A minibinder for the lysine N-acyltransferase MbtK

Let's begin with the surface our binder covers. The target is MbtK, a lysine N-acyltransferase from Actinomycetes, and the site combines a helix bearing both hydrophobic and acidic side chains with neighbouring loops rich in carboxylates. The binder has 66 residues and meets this surface with two helices. All structures and outcomes here are computed, not measured.

Target sequence: MTFTHRPVDPVGDLDLLHAWVTQPRAEFWGMTTYTRDEVGEVYAFLDGLSTHHAYLVHRDDRPVAIFQTYEPQHDAVGETYDVQEGDLGCHLFVGPADVPEPGFTGHLLEYLFGVVLSDPAVQRIVVEPDVRNAASIARFERAGLRRSDVVELPDKTAQLAFVTRDELPQPGHGDGPPDRGRQAARR

Starting binder: MLSKKDEEIISKFLSIYEKYKAKYKESKANEGEGADLSDIERFKRFRKFFRRYLLVLLRKYLESKK

In silico complex, binder last:
């Protein structure tokens, strides 16, 4: 299973974006009533920012998800909690699949968190799913995020959740070799 | 004083806002004559999107005046 990602192309990806985000299954992405032009303008706006980024994630040659990152201090969510240096906000929309694959979203999140944490300036991942989106909340909790406050945003009531760089599972949990020195390094 | 990142967000927001405002004003001026109201409804649909960024920018502006 090989994941790659690239920036969304607001023009070249527009038909894909519109087809995905206007489906009933995309209810919590918040764009189901948008026209094609409206979707294009949202992603063109995001493309022009230095504080918000949208990516199209592929598995092999097939697009599978939209992943967005943002600096919480430059977003409405940053008004709802005490933003820490090194916080990075994330949104994930998993695209439709013809055939369900057990563990797919877990592997996708492992890839995406690896990408985010490859930047040493990132110390904590922040997510803010709609409180009604129980599936997304459960998915993030299985990935290691812990719930915090419920907050009001202009577009939704959100469940904040966080995971620090140090709280993520160490490489090799499951099949990999354990790091036998890790338990003694805490002081 | 606004950071360079805040200025970029404001500039991009204003560009999109002025585009929709111009379309809204044109459609509003024709409202009583059987005009197509799609631009009015389009602006209303974007309201949640623009509100999310407008409130952040307004608060940063007010802080910068202190």
């Amino acid at each position: 299973m090989t994941f790659t990602h690239r920036p969304v192309d607001p023009v070249g990806d527009l038909d894909l974006l519109h087809a995905w985000v206007t489906q009933p299954r995309a209810e919590f992405w918040g764009m189901t009533t948008y026209t094609r032009d409206e979707v294009g303008e949202v992603y063109a706006f995001l493309d022009g920012l230095s504080t918000h980024h949208a990516y199209l994630v592929h598995r092999d040659d097939r697009p599978v998800a939209i992943f967005q990152t943002y600096e919480p201090q430059h977003d409405a969510v940053g008004e709802t909690y005490d933003v820490q240096e090194g916080d990075l906000g994330c949104h994930l929309f998993v695209g439709p699949a013809d055939v369900p694959e057990p563990g797919f979203t877990g592997h996708l999140l492992e890839y995406l968190f690896g990408v985010v944490l490859s930047d040493p300036a990132v110390q904590r991942i922040v997510v803010e799913p709609d409180v009604r989106n129980a599936a997304s909340i459960a998915r993030f909790e299985r990935a290691g995020l812990r719930r915090s406050d419920v907050v009001e945003l202009p577009d939704k009531t959100a469940q904040l959740a966080f995971v620090t760089r140090d709280e993520l599972p160490q490489p090799g949990h499951g099949d990999g070799p354990p790091d036998r020195g890790r338990q003694a390094a805490r002081r | 004083m606004l950071s360079k990142k805040d200025e970029e967000i404001i500039s991009k927001f204003l560009s999109i806002y002025e585009k929709y405002k111009a379309k809204y004003k044109e459609s509003k001026a024709n409202e009583g004559e059987g005009a197509d109201l799609s631009d009015i409804e389009r602006f209303k649909r974007f309201r949640k999107f623009f509100r999310r960024y407008l409130l952040v920018l307004l608060r940063k502006y007010l802080e910068s005046k202190k």

Each variant is made from, and compared with, the best design so far, which we call the reference.

We start with F49Y, and what it produces is essentially unaltered predicted binding. Phe49, on the binder's second helix, rests against the target's Val42 and Phe45. The tyrosine variant cannot be placed reliably, so we cannot say what its hydroxyl does. We keep phenylalanine.

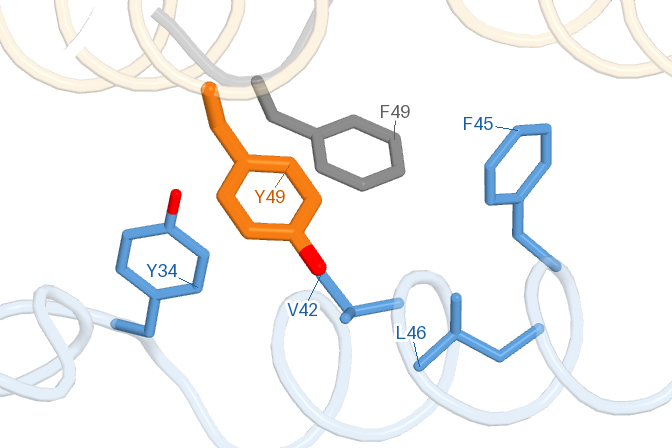
F49Y near target Tyr34, Val42 and Phe45, with the old side chain gray, the new one orange and target residues blue. In every panel, a dashed line is a polar contact in that particular model; the text follows the consensus of the predictions, so the two can differ.

The V56N variant is predicted to leave the binder about as able to bind. Valine, on the second helix, sits against target Asp75, whereas asparagine only grazes that loop, and binder Arg59 stops leaning on target Glu79. Valine stays.

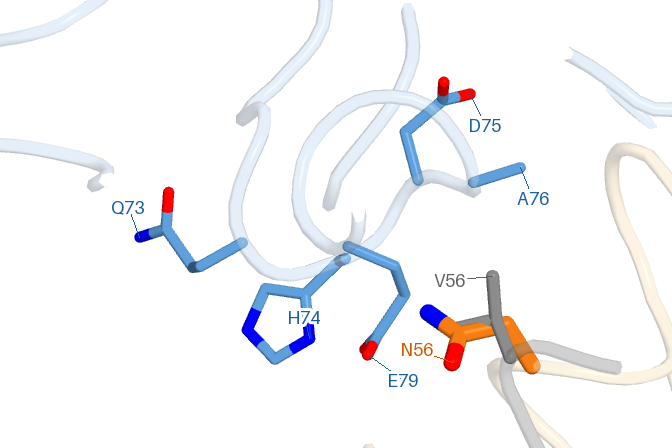
V56N beside target His74, Asp75, Ala76 and Glu79.

The computed summary for A22E is a neutral change. Neither residue at this first-helix position makes lasting contact with the target. Binder Glu8 and Lys12 gain contacts around target Gly48 to Ser50, without evident benefit, and the reference stands.

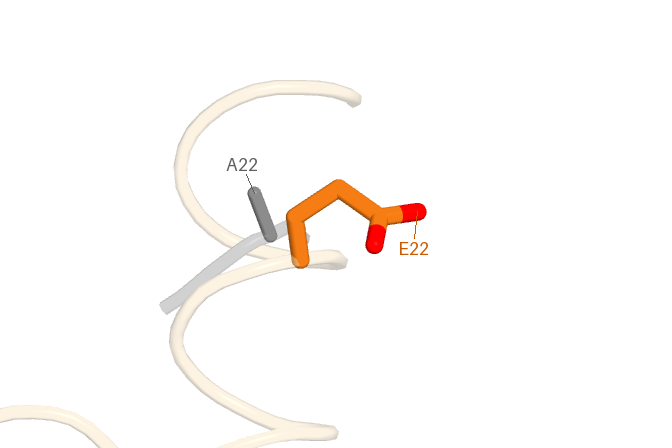
A22E, with the old binder laid onto the new pose and no target residue close enough to draw.

What R52M produces is weaker predicted binding. Arg52, on the second helix, forms salt bridges with target Asp75, Glu128 and Asp155. The methionine variant's placement is uncertain, but removing a positive charge from this acidic cluster is a plausible cost. We keep arginine.

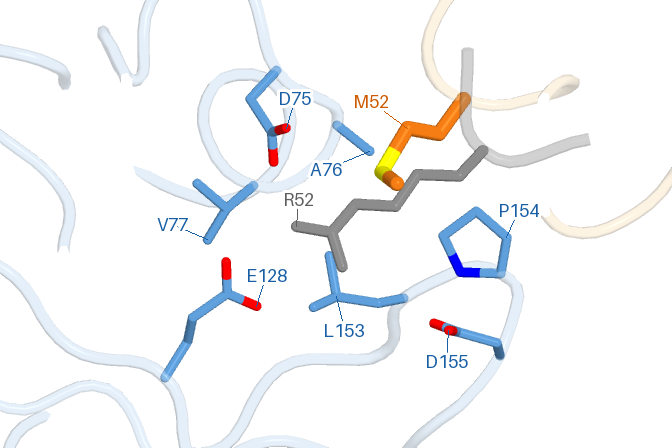
R52M among target Asp75, Glu128 and Asp155.

The L55R variant is expected to leave the binder far better able to bind. Leucine, on the second helix, has no steady partner on the target, while arginine reaches Glu79 and forms a salt bridge. The whole binder also shifts, bringing its Leu2 against target His74 and its Asp6 to target Leu49 and Ser50. The gain may reflect both the charge pair and the new seating. This becomes the reference.

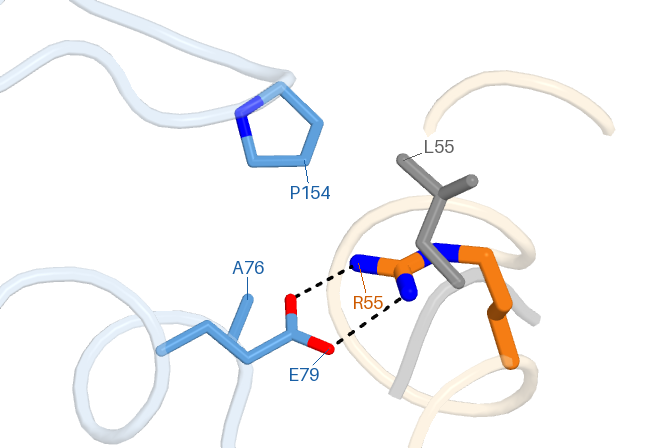
L55R near target Ala76, Glu79 and Pro154.

For I9T, the predicted summary is an improvement. Isoleucine, on the first helix, lies against target Phe45, Gly48 and Leu49. Threonine keeps those contacts and adds a hydrogen bond to the Gly48 backbone, so its mix of methyl and hydroxyl seems to suit this spot. Binder Lys5 also gains a hydrogen bond to the backbone of target Asp47, and binder Phe13 meets target Ala44. We carry I9T forward with L55R.

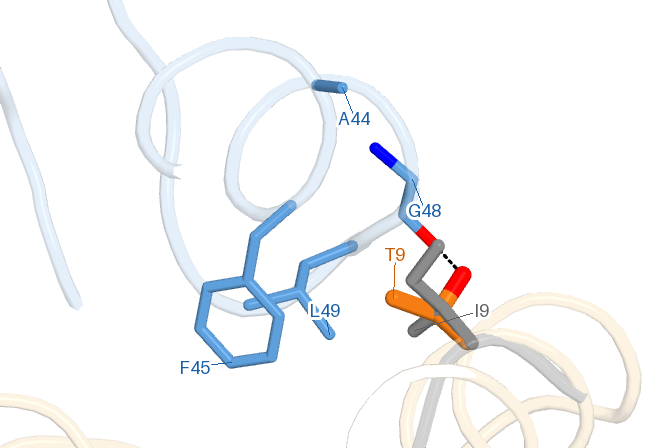
I9T beside target Ala44, Phe45, Gly48 and Leu49.

Now F49Y returns, and what it produces on this reference is weaker modelled binding. Tyrosine still touches target Val42 and Phe45, but binder Tyr53 loses target Phe45 and binder Asp6 no longer rests on target Leu49, although other contacts form. Perhaps accommodating the hydroxyl disturbs the fit. Notice that one replacement can fare differently in different backgrounds. Phe49 stays.

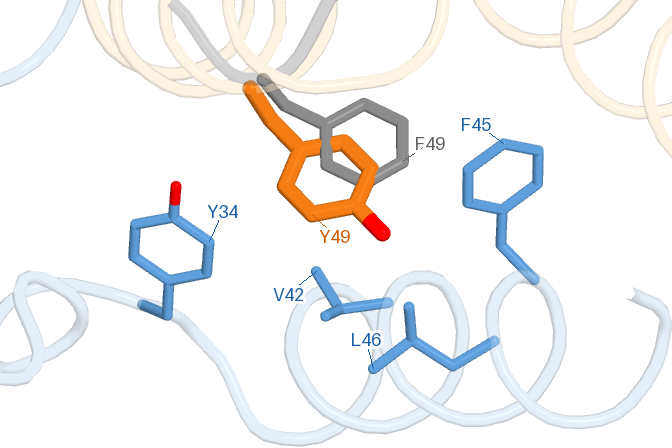
F49Y with target Tyr34, Val42, Phe45 and Leu46.

The R51D variant is predicted to bind about as well as the reference. Either side chain at this second-helix position touches target Pro154. The salt bridge from binder Arg55 to target Glu79 disappears, which warns us against crediting that bridge alone for the earlier gain. We retain Arg51.

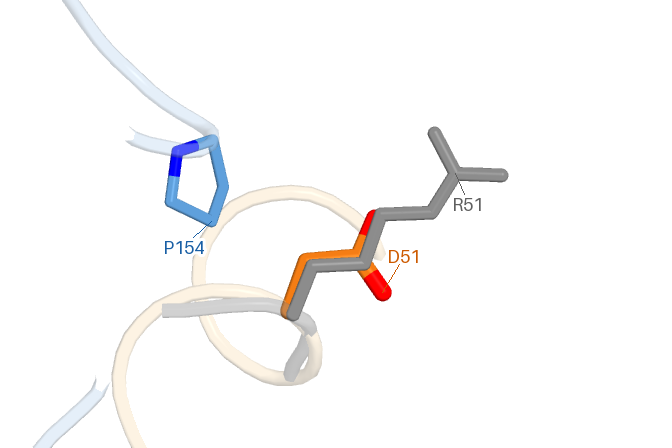
R51D next to target Pro154.

The modelled summary for L54V is a neutral change. The smaller valine still reaches target Phe45 from the second helix. Elsewhere that helix gains contacts while the first loses some, possibly an even trade. Leucine remains.

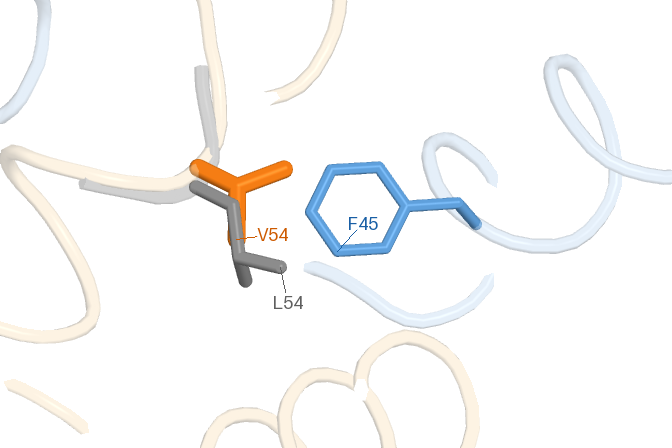
L54V beside target Phe45.

What L2Y produces is much the same predicted binding. In the binder's opening loop, tyrosine preserves leucine's contact with target His74 and adds a hydrogen bond to it. Other contacts come and go, with binder Arg55 losing its bridge. An extra hydrogen bond need not be a net gain, and we keep Leu2.

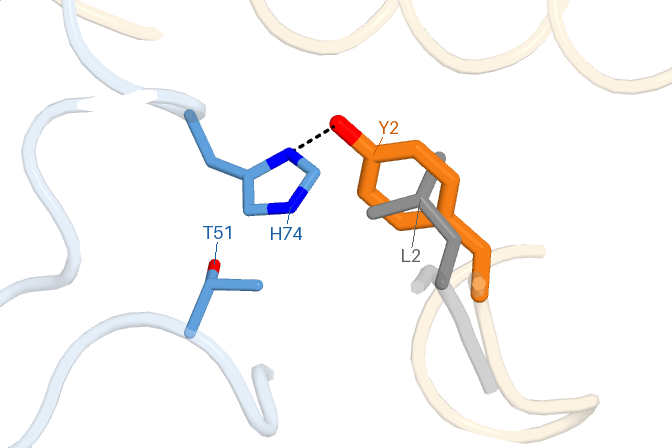
L2Y near target Thr51 and His74.

The S3T variant is expected to leave the binder just as able to bind. In that same loop, serine and threonine both merely brush target Ser50, so the added methyl apparently has little to do. The reference is unchanged.

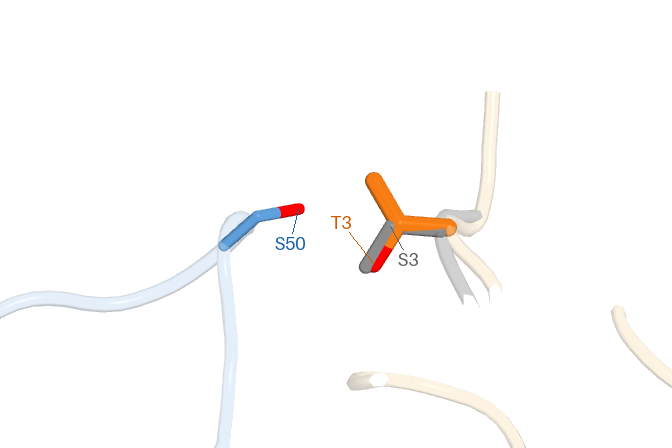
S3T next to target Ser50.

For V56Y, the computed summary is a setback. Valine now nestles against target His74, Asp75 and Ala76. Tyrosine trades His74 for Glu79, while binder Arg55 loses its bridge to Glu79 and binder Arg51 leaves target Pro154. The ring may be too bulky for this space, and we keep valine.

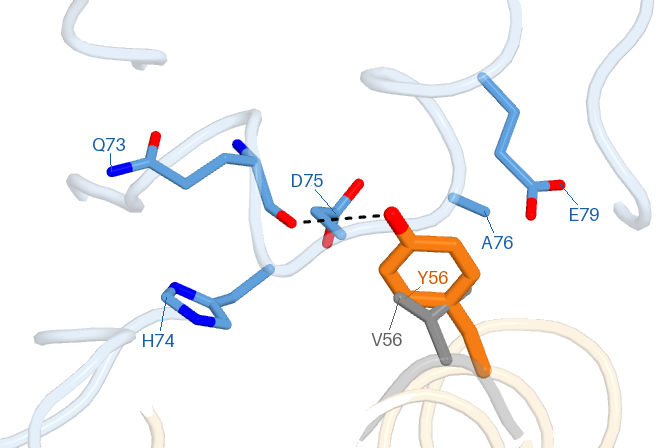
V56Y among target His74, Asp75, Ala76 and Glu79.

What R45D produces is weaker computed binding. Arg45, on the second helix, lies against target Tyr34 and pairs with Glu38. Aspartate instead hydrogen bonds to target Thr33 and, through its backbone, to Tyr34, and several contacts elsewhere vanish. Those bonds apparently cannot make up for reversing the charge near a glutamate. Arginine stays.

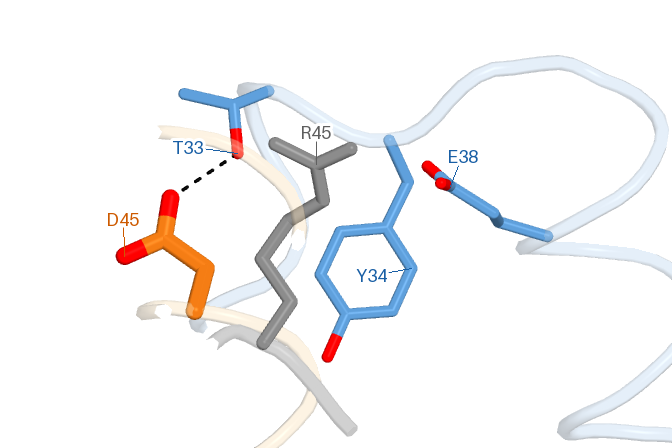
R45D near target Thr33, Tyr34 and Glu38.

The R59Q variant is predicted to bind about equally well. Late in the second helix, arginine forms a salt bridge with target Glu79, which glutamine scarcely reaches. That bridge may be dispensable because binder Arg55 already engages the same carboxylate. We stay with the reference.

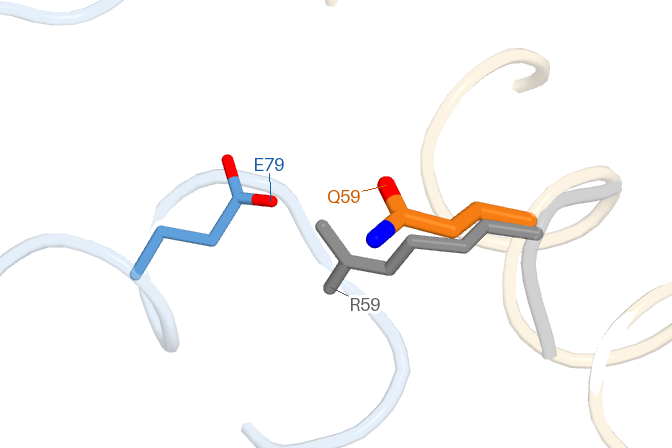
R59Q beside target Glu79.

The predicted summary for V56D is a setback. Valine's snug contact with the target loop gives way to a negative charge close to target Glu79, which probably repels it. Binder Leu2, Arg55 and Leu57 also lose contacts with target His74, Glu79 and Phe45, respectively. Valine is retained.

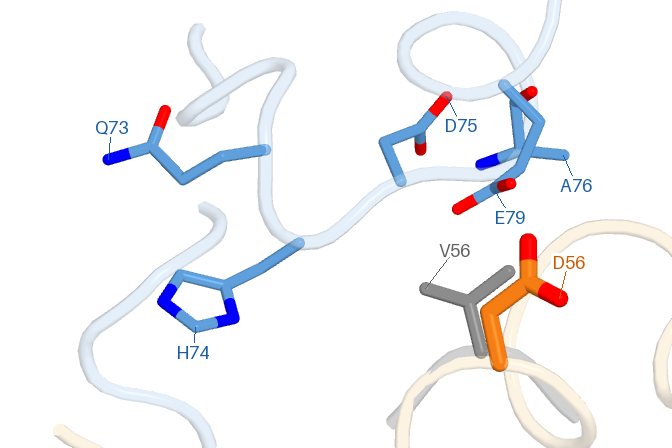
V56D with target His74, Asp75, Ala76 and Glu79.

What F49H produces is weaker modelled binding. Histidine keeps target Val42 and both touches and hydrogen bonds to Tyr34, but gives up Phe45. New hydrogen bonds from binder Arg45 and Lys48 do not rescue it. Taken with tyrosine, this suggests that the position prefers a nonpolar ring in the present pose. We keep Phe49.

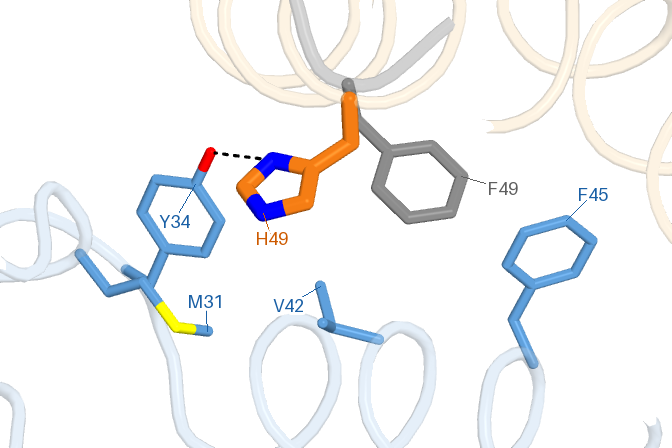
F49H among target Met31, Tyr34, Val42 and Phe45.

That leaves L55R+I9T as the best design overall, with a confidently modelled interface and predicted binding far better than at the start.

Final binder: MLSKKDEETISKFLSIYEKYKAKYKESKANEGEGADLSDIERFKRFRKFFRRYLRVLLRKYLESKK

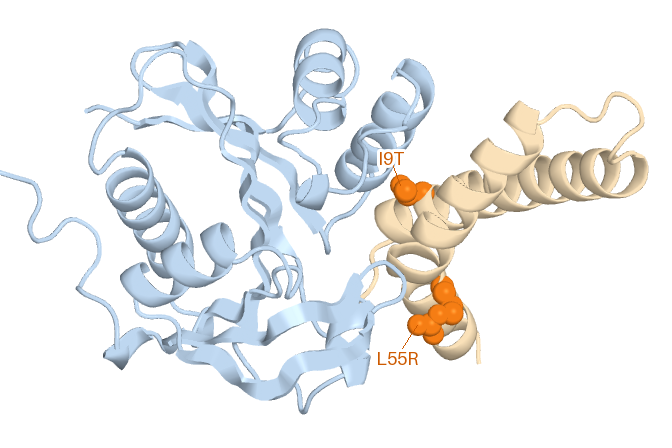
The whole final complex, with the target pale blue, the binder pale orange and the L55R+I9T side chains as orange spheres.

So what does this target want? The predictions favor positive side chains facing its carboxylates: binder Arg45 at target Glu38, Arg52 in the cluster of Asp75, Glu128 and Asp155, and Arg55 at Glu79. Charge seems to matter less at binder positions 51 and 59. They also favor hydrophobic cover over target Val42 and Phe45, with binder Phe49 the best ring tried, and a threonine at position 9 that can both nestle there and hydrogen bond to the target backbone. Binder Phe13, Tyr53 and Leu57 also surround target Phe45, though their importance is untested.

At binder position 56, the predictions favor something small and uncharged, such as valine, with asparagine tolerated in the starting design. They argue against bulk or negative charge there, against a more polar ring at position 49 in the final pose, and against giving up the positive charge at position 45 or 52.